# Side-chain replacements in a minibinder against a Cupriavidus DUF4279 protein

The target was a DUF4279 domain-containing protein from Cupriavidus.

Target sequence: MRTFEASLRLYSQHVDLNALCRDANLLPCGVPMDPPHGNGFCVVPLDFRDMDLQDAVAAVCSDLAPHRQSLRQLRKRGGEIELSVIWYAAGAASGTVDAKRLKQLGELGIDLAISVYSSRLV

Starting minibinder sequence: MKEKLKKLAEKLNKVVDEALKSDENLEEKKQELIDIMFEMLDIVESAENYEELNPALHFVHSSIDRMFKKGRKEILAESKDFFQEIVEKIQ

Backbone model:
């Protein structure tokens, strides 16, 4: 079982998330509901099986930096984008995202969402 | 492989339907859904076509993770379809 999983999660009731993801070269998974219900939520899986958390954040920032204006438009219309990190912990777990990467996420308007789960509860 | 996933899908559908109808015990329902998802992940990791199934797996996981946030009902309901897709396609 892997230690953590990462994905981008995008929410909007007003912005065409399929078009945004296409422009940003992202491959989303979600229910496309062409008008009027399309693209309220989509998920872009990230393959970080061989990366630590710091490297995952760095990659996201690098890949999305050219699309800053599209992300700003998303947020201006009330949408959200988050980098989701889901940890599977049986005990202590830790990771660091340094201040530089936190600043980069903030400049792009990308939330960092961290969830910790234990699948081995009896 | 498929038979175990079918049983997990039935459990997931039941819990999702309950969560959509009532806010009662929602945190316990979320934990139950997480447990189902982890059992599904253990099976899917061994599948020949894991990479084909991975996007649907991420959607199911995300819908459960965010079920308390705005719009949770639409997102959580959609997870049933993606879980069924995994059941149908696994090899």
């Amino acid at each position: 079982m892997r230690t953590f999983e990462a994905s981008l999660r995008l929410y909007s009731q007003h912005v065409d998330l399929n078009a945004l993801c296409r422009d940003a070269n992202l491959l989303p998974c979600g229910v496309p509901m062409d008008p009027p219900h399309g693209n309220g939520f989509c998920v872009v899986p990230l393959d970080f099986r061989d990366m630590d958390l710091q490297d995952a954040v760095a990659a996201v920032c690098s890949d999305l930096a050219p699309h800053r204006q599209s992300l700003r438009q998303l947020r201006k219309r009330g949408g959200e984008i988050e980098l989701s990190v889901i940890w599977y912990a049986a005990g202590a777990a830790s990771g660091t995202v340094d201040a530089k990467r936190l600043k980069q996420l903030g400049e792009l308007g990308i939330d960092l969402a961290i969830s910790v789960y234990s699948s081995r509860l009896v | 492989m498929k038979e175990k996933l079918k049983k997990l899908a039935e459990k997931l559908n039941k819990v999702v339907d309950e969560a959509l109808k009532s806010d009662e015990n929602l945190e316990e329902k979320k934990q139950e859904l997480i447990d189902i998802m982890f059992e599904m992940l253990d099976i899917v990791e061994s599948a020949e076509n894991y990479e084909e199934l991975n996007p649907a797996l991420h959607f199911v996981h995300s819908s459960i993770d965010r079920m308390f946030k705005k719009g949770r009902k639409e997102i959580l309901a959609e997870s049933k379809d993606f879980f069924q897709e995994i059941v149908e396609k696994i090899q």

Every structure and binding outcome described here was predicted by computation rather than measured.

## I34→F

The replacement I34→F, in the binder's second helix, left predicted binding about the same. Isoleucine rested against target Y117, and phenylalanine did likewise. The binder shifted, gaining a salt bridge from its E51 to target R2 while its D65 lost hydrogen bonds to target S115 and Y117. These changes may have offset one another, and the starting design was retained.

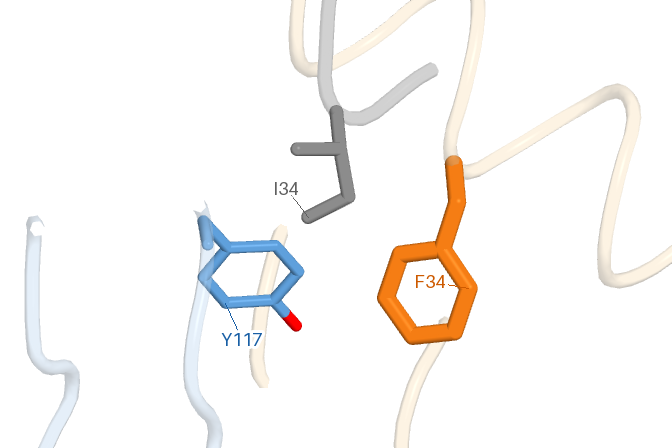
I34→F beside target Y117, with the old side chain in gray, the new one in orange and the target in blue. In every panel, a dashed line is a polar contact in that particular model; the text goes by what most predictions agree on, which may be fewer bonds.

## D65→P

D65→P, in the third helix, brought a large predicted loss. The aspartate had formed a salt bridge with target R9 and hydrogen bonds with target S115 and Y117. With proline, the binder could not be placed reliably on the target. Proline cannot supply those interactions and tends to disrupt a helix, so both effects may have contributed.

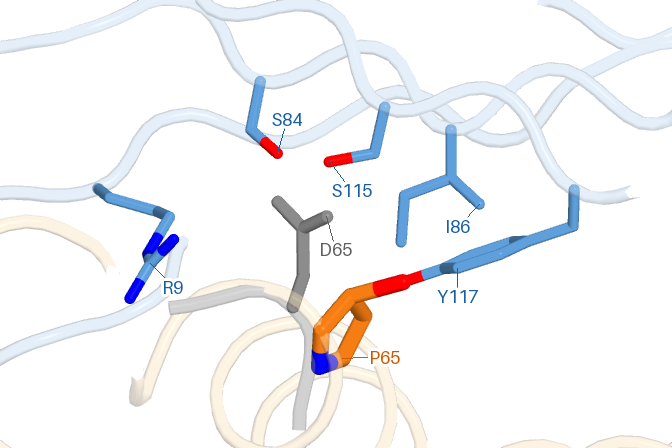
D65→P, shown with target R9, S84, I86, S115 and Y117.

## D65→W

With D65→W, the design was predicted to bind worse than the starting one. Again, no dependable model of the complex emerged. Tryptophan fits a helix better than proline, but it is bulky and has no charge to pair with target R9. Together, these variants suggested that the site favored a small acidic side chain.

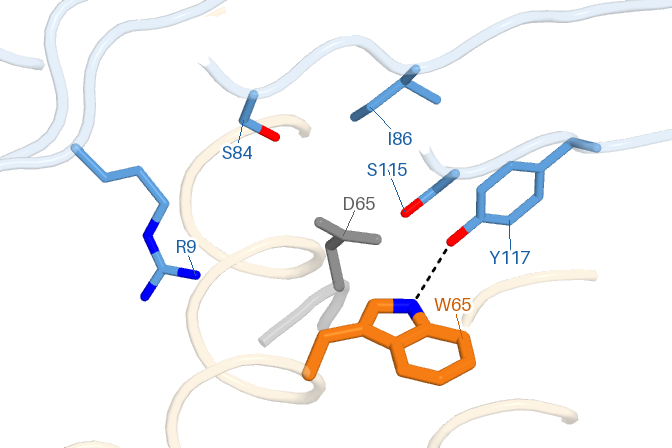
D65→W among target R9, S84, I86, S115 and Y117.

## F38→W + F82→L

A predicted loss followed F38→W + F82→L. In the binder's second helix, F38 had nestled among target M1, Y88, Y117 and S119, while F82 in its fourth helix had covered target C29, G30 and V31. The new binding arrangement was too uncertain to interpret, and neither replacement could be blamed alone.

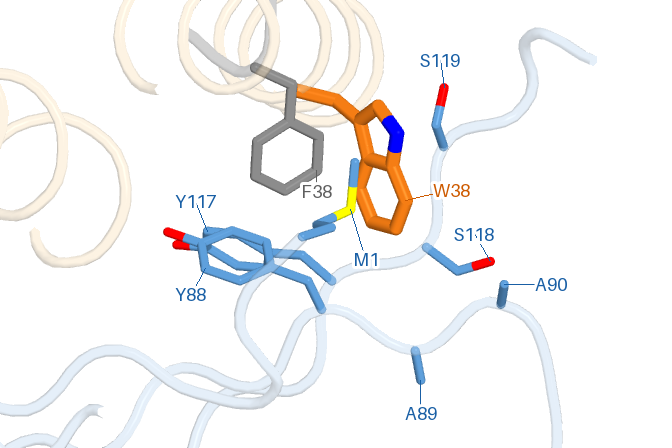
F38→W, with surrounding target residues including M1, Y88, Y117 and S119.

## S62→Q + F68→M

The design carrying S62→Q + F68→M, both in the third helix, was predicted to bind better. Serine had contacted target R9 and F41. The longer glutamine kept a hydrogen bond to target R9, added another to S84, and reached S7, V43 and I86 across the target's strands. At binder position 68, phenylalanine had made no consistent contact, whereas the flexible methionine lay against target Y117.

Elsewhere, binder D35 gained a salt bridge with target R120. Fuller coverage of the surface plausibly explained the gain, though the credit could not be divided between the replacements. Both were carried forward in the best design so far.

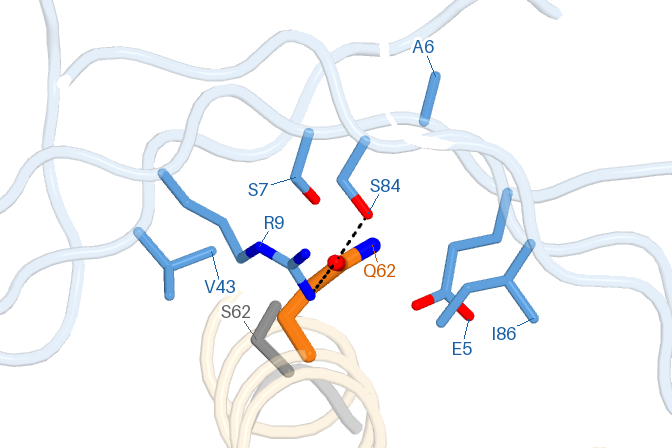
S62→Q, with target residues including S7, R9, V43, S84 and I86.

## S63→I

Adding S63→I to the third helix produced a predicted loss. Serine had only grazed target F41, and isoleucine made fuller contact with the ring. However, the binder moved, separating its Q31 from target R120 and its M37 from target I86 and Y88. The local hydrophobic contact apparently came at the expense of the second helix's fit.

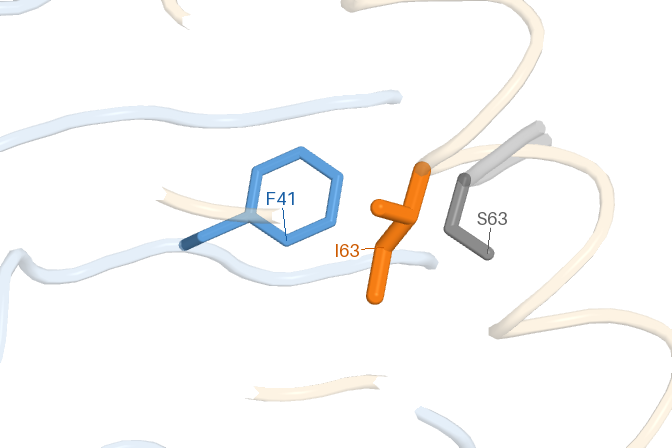
S63→I next to target F41.

## P55→M + R66→W

The third-helix variant P55→M + R66→W was predicted to bind worse than the best design so far. Methionine kept proline's contact with target C29 and extended to target P45. Tryptophan stayed against target R9 and Y11 but lacked arginine's hydrogen bond to Y11 and its salt bridges to target E80 and E82. A bulky ring may have suited this polar patch poorly, although its effect was not isolated.

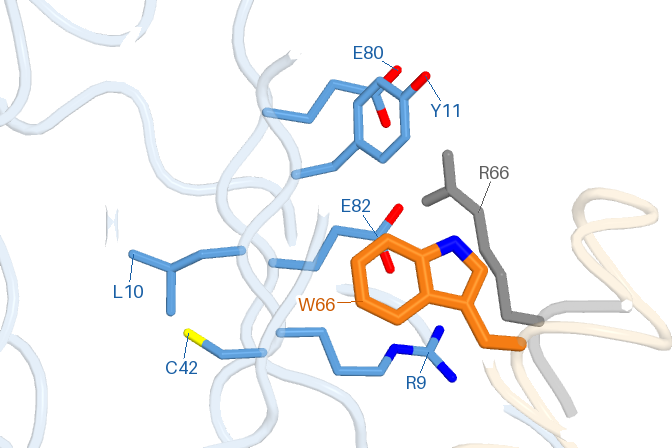
R66→W, with target residues including R9, Y11, E80 and E82.

## E78→N

In the fourth helix, E78→N gave a predicted loss. Glutamate had lightly brushed target N39, while asparagine settled against target M33. Farther away, binder D35 lost its salt bridge to target R120, and binder M37 and E39 parted from target Y88 and L121, respectively. Those distant losses may have mattered, since the local contacts offered no clear explanation.

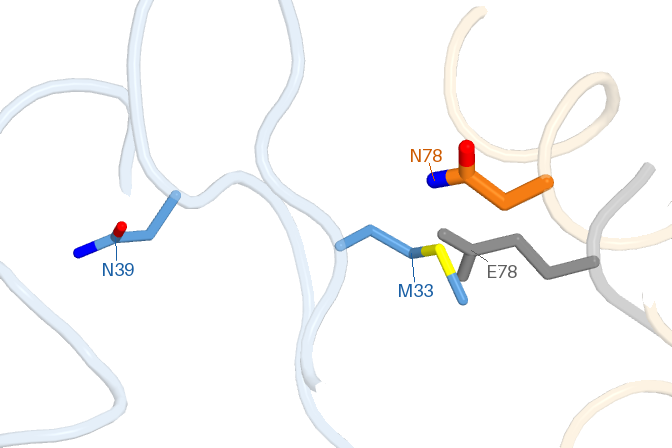
E78→N near target M33 and N39.

## R66→Q

R66→Q, in the third helix, yielded a large predicted gain. Glutamine preserved the hydrogen bond to target Y11 and lay against both that ring and target F41. It gave up arginine's salt bridges to target E80 and E82, along with the contact with target R9.

One reading was that arginine had placed a positive charge uncomfortably near target R9, and glutamine relieved the repulsion while still bonding to target Y11. Tryptophan, in the earlier pair, had removed the charge but also that bond. Q66 joined Q62 and M68 in the best design so far.

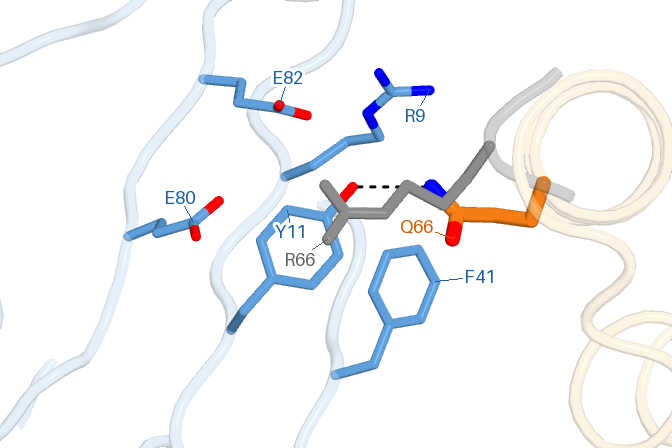
R66→Q, shown with target R9, Y11, F41, E80 and E82.

## L57→K

Predicted binding was essentially unchanged by L57→K in the third helix. Leucine had made only glancing contact with target R2 and E5. Lysine formed a salt bridge with target E5 but also approached the positive charge of target R2, which lost its backbone hydrogen bond to binder E45. Attraction and repulsion may have cancelled, and leucine was kept.

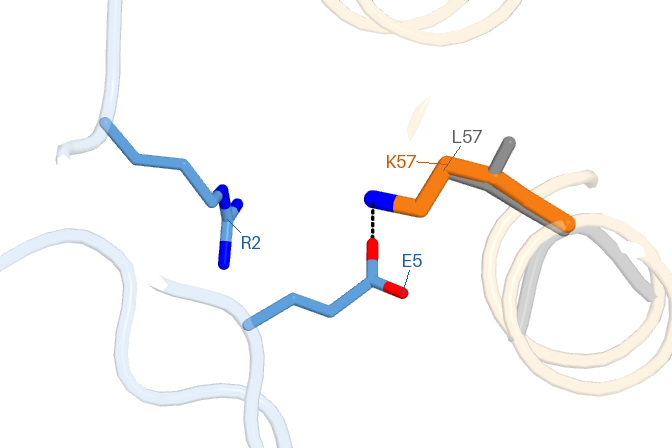
L57→K beside target R2 and E5.

## M37→F + H61→N

With M37→F + H61→N, the binder was predicted to bind far worse. Methionine in the second helix had fitted against target I86, Y88 and Y117, whereas the rigid phenylalanine scarcely reached Y88. In the third helix, asparagine retained histidine's hydrogen bond to target Y88 but lost the one to target E5. The binder also shifted. Poorer packing, the missing polar contact or both could have been responsible.

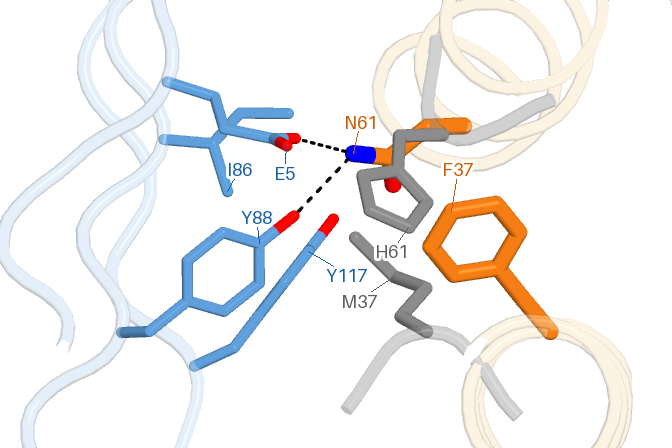
M37→F + H61→N, with target E5, I86, Y88 and Y117.

## F38→Y + E45→M

The second-helix pair F38→Y + E45→M led to a predicted loss. Tyrosine hydrogen-bonded to the backbone of target S118 and touched target R120, but gave up phenylalanine's contacts with target M1, Y88 and S119. Methionine lay against target E5 and Y88, without glutamate's salt bridge and backbone hydrogen bond to target R2. The binder settled differently, and its new contacts apparently did not compensate. The share due to each replacement remained unknown.

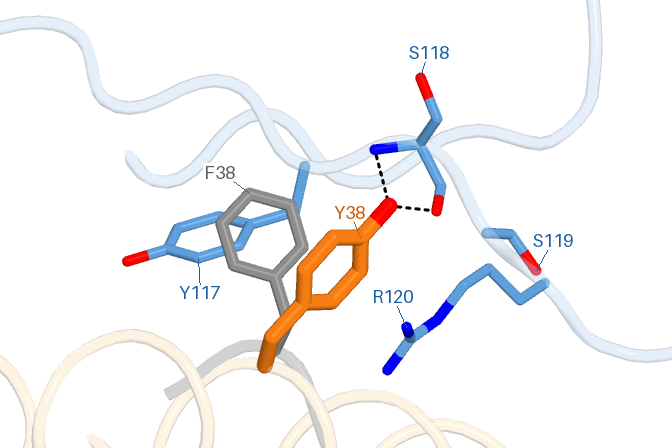
F38→Y with target Y117, S118, S119 and R120, the old binder superimposed on the new pose.

## E51→D + Q62→H

The design with E51→D + Q62→H, both in the third helix, was predicted to bind worse. Aspartate gained a salt bridge with target R49 but, like glutamate, sat near the negative charge of target D47. Histidine maintained contact with target R9 and V43, yet lost glutamine's contact with target S7 and its hydrogen bond to target S84. The ring may have spanned these strands less well than a flexible amide, though it was not tested alone.

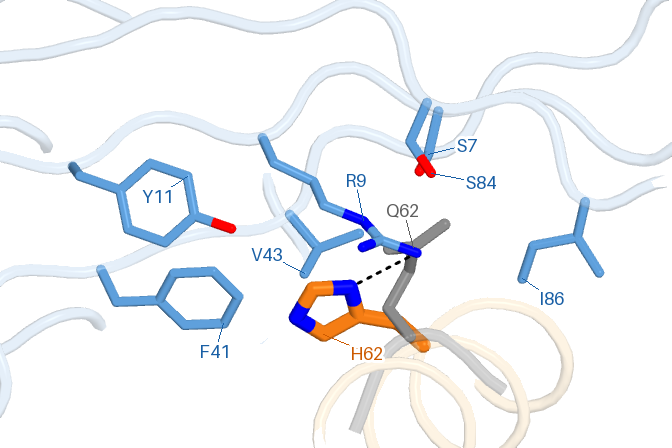
Q62→H, with target residues including S7, R9, V43 and S84.

## F38→H

On its own, F38→H caused a large predicted loss. Phenylalanine had touched target M1, Y88, Y117, S118 and S119, while the smaller, more polar histidine met only target Y88 and R120. Along the same helix, binder Q31, I34 and D35 also lost contacts. The site appeared to prefer a nonpolar ring of phenylalanine's size, consistent with the paired designs containing tryptophan or tyrosine there.

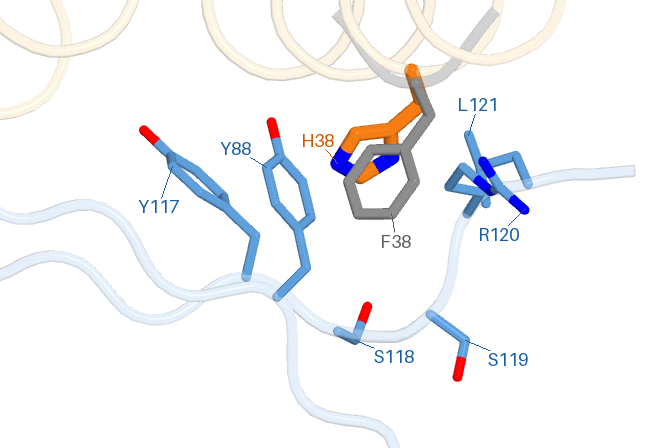
F38→H with target Y88 and Y117 through L121, the old binder superimposed on the new pose.

## L57→G

After L57→G, the design was predicted to bind far worse. Leucine had hardly engaged target R2 and E5, and glycine made no lasting contact, so direct interactions explained little. The binder shifted, and its Q31 and D35 lost their hold on target R120. Because helix-friendly lysine had been tolerated here, glycine may have loosened the third helix or removed side-chain bulk that supported the fold.

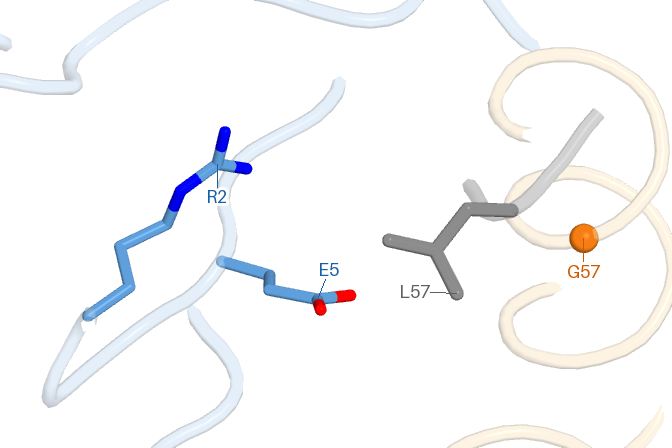
L57→G near target R2 and E5.

## L41→K

L41→K, in the second helix, made no appreciable difference to predicted binding. Leucine had rested against target M1, R2 and Y88. Lysine, which has a long hydrocarbon stem, kept the contacts with target M1 and Y88 and added a salt bridge to target E5. Meanwhile, binder E45 lost its salt bridge and binder Y50 its hydrogen bond to target R2, possibly evening the balance. The replacement was not carried forward.

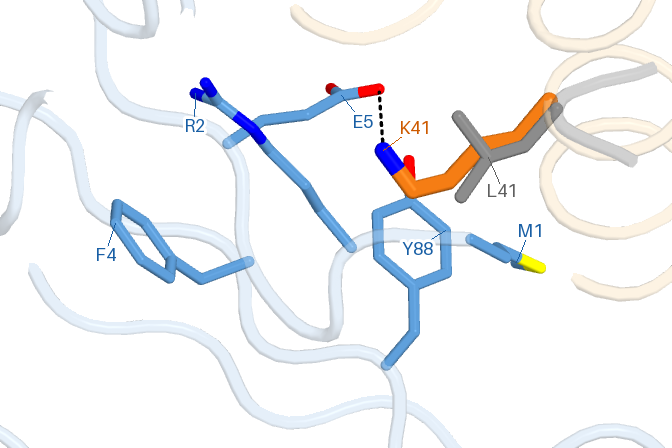
L41→K among target M1, R2, F4, E5 and Y88.

## K70→I

A large predicted loss came with K70→I, at the end of the third helix. Lysine had only skimmed target Y11, and isoleucine had no persistent partner on the target. Little else changed, and the contacts did not account for a loss of this size.

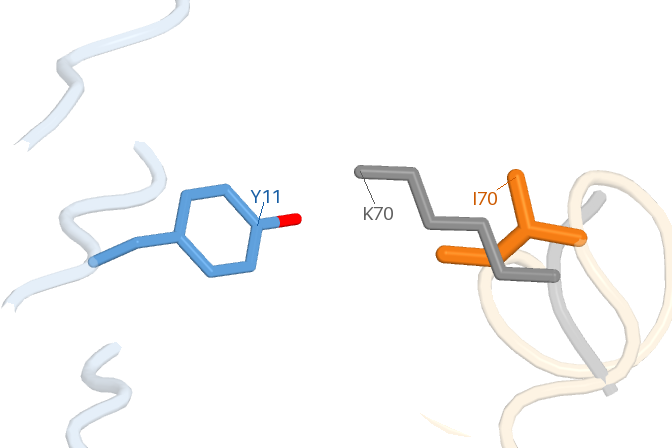
K70→I, shown with target Y11.

## S62→Q + R66→Q + F68→M

The best design overall carried S62→Q + R66→Q + F68→M. It was predicted to bind far better than the starting design, and its interface was modelled with confidence.

Final minibinder sequence: MKEKLKKLAEKLNKVVDEALKSDENLEEKKQELIDIMFEMLDIVESAENYEELNPALHFVHQSIDQMMKKGRKEILAESKDFFQEIVEKIQ

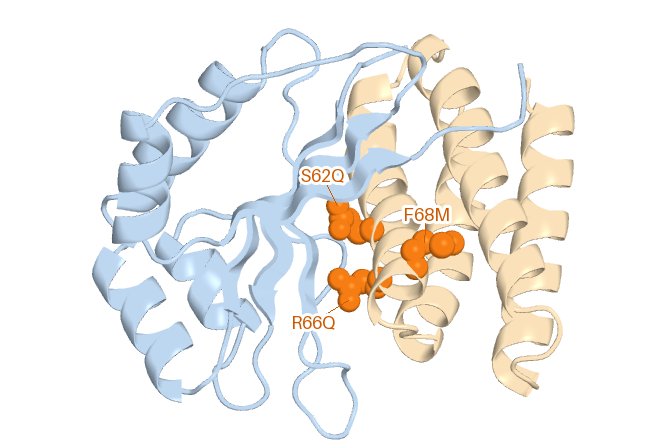
The whole final complex, with the target in pale blue, the binder in pale orange and the side chains that differ from the start as orange spheres.

## What the predictions favored

The modelled interface was carried mainly by the binder's second and third helices. On the third, the predictions favored aspartate at position 65, paired with target R9 and hydrogen-bonded to target S115 and Y117. They also favored neutral glutamine at binder position 66, against target Y11 and F41, even at the cost of salt bridges. Glutamine at binder position 62 and methionine at 68 were favored as a pair, the first bridging target R9 and S84 and the second meeting target Y117.

On the second helix, the predictions favored phenylalanine at position 38, against target Y88 and Y117. Paired replacements gave less direct support for keeping the binder's flexible, nonpolar M37, its acidic E45 facing target R2, and its H61 hydrogen-bonded to target E5 and Y88. The binder tolerated phenylalanine at position 34 and lysine at 41 or 57, without predicted benefit.

The predictions argued against proline or tryptophan at binder position 65, histidine at 38, glycine at 57, isoleucine at 63 or 70, and asparagine at 78. Several of these positions had made only marginal contact with the target, so a residue at the edge of the interface was not necessarily safe to replace.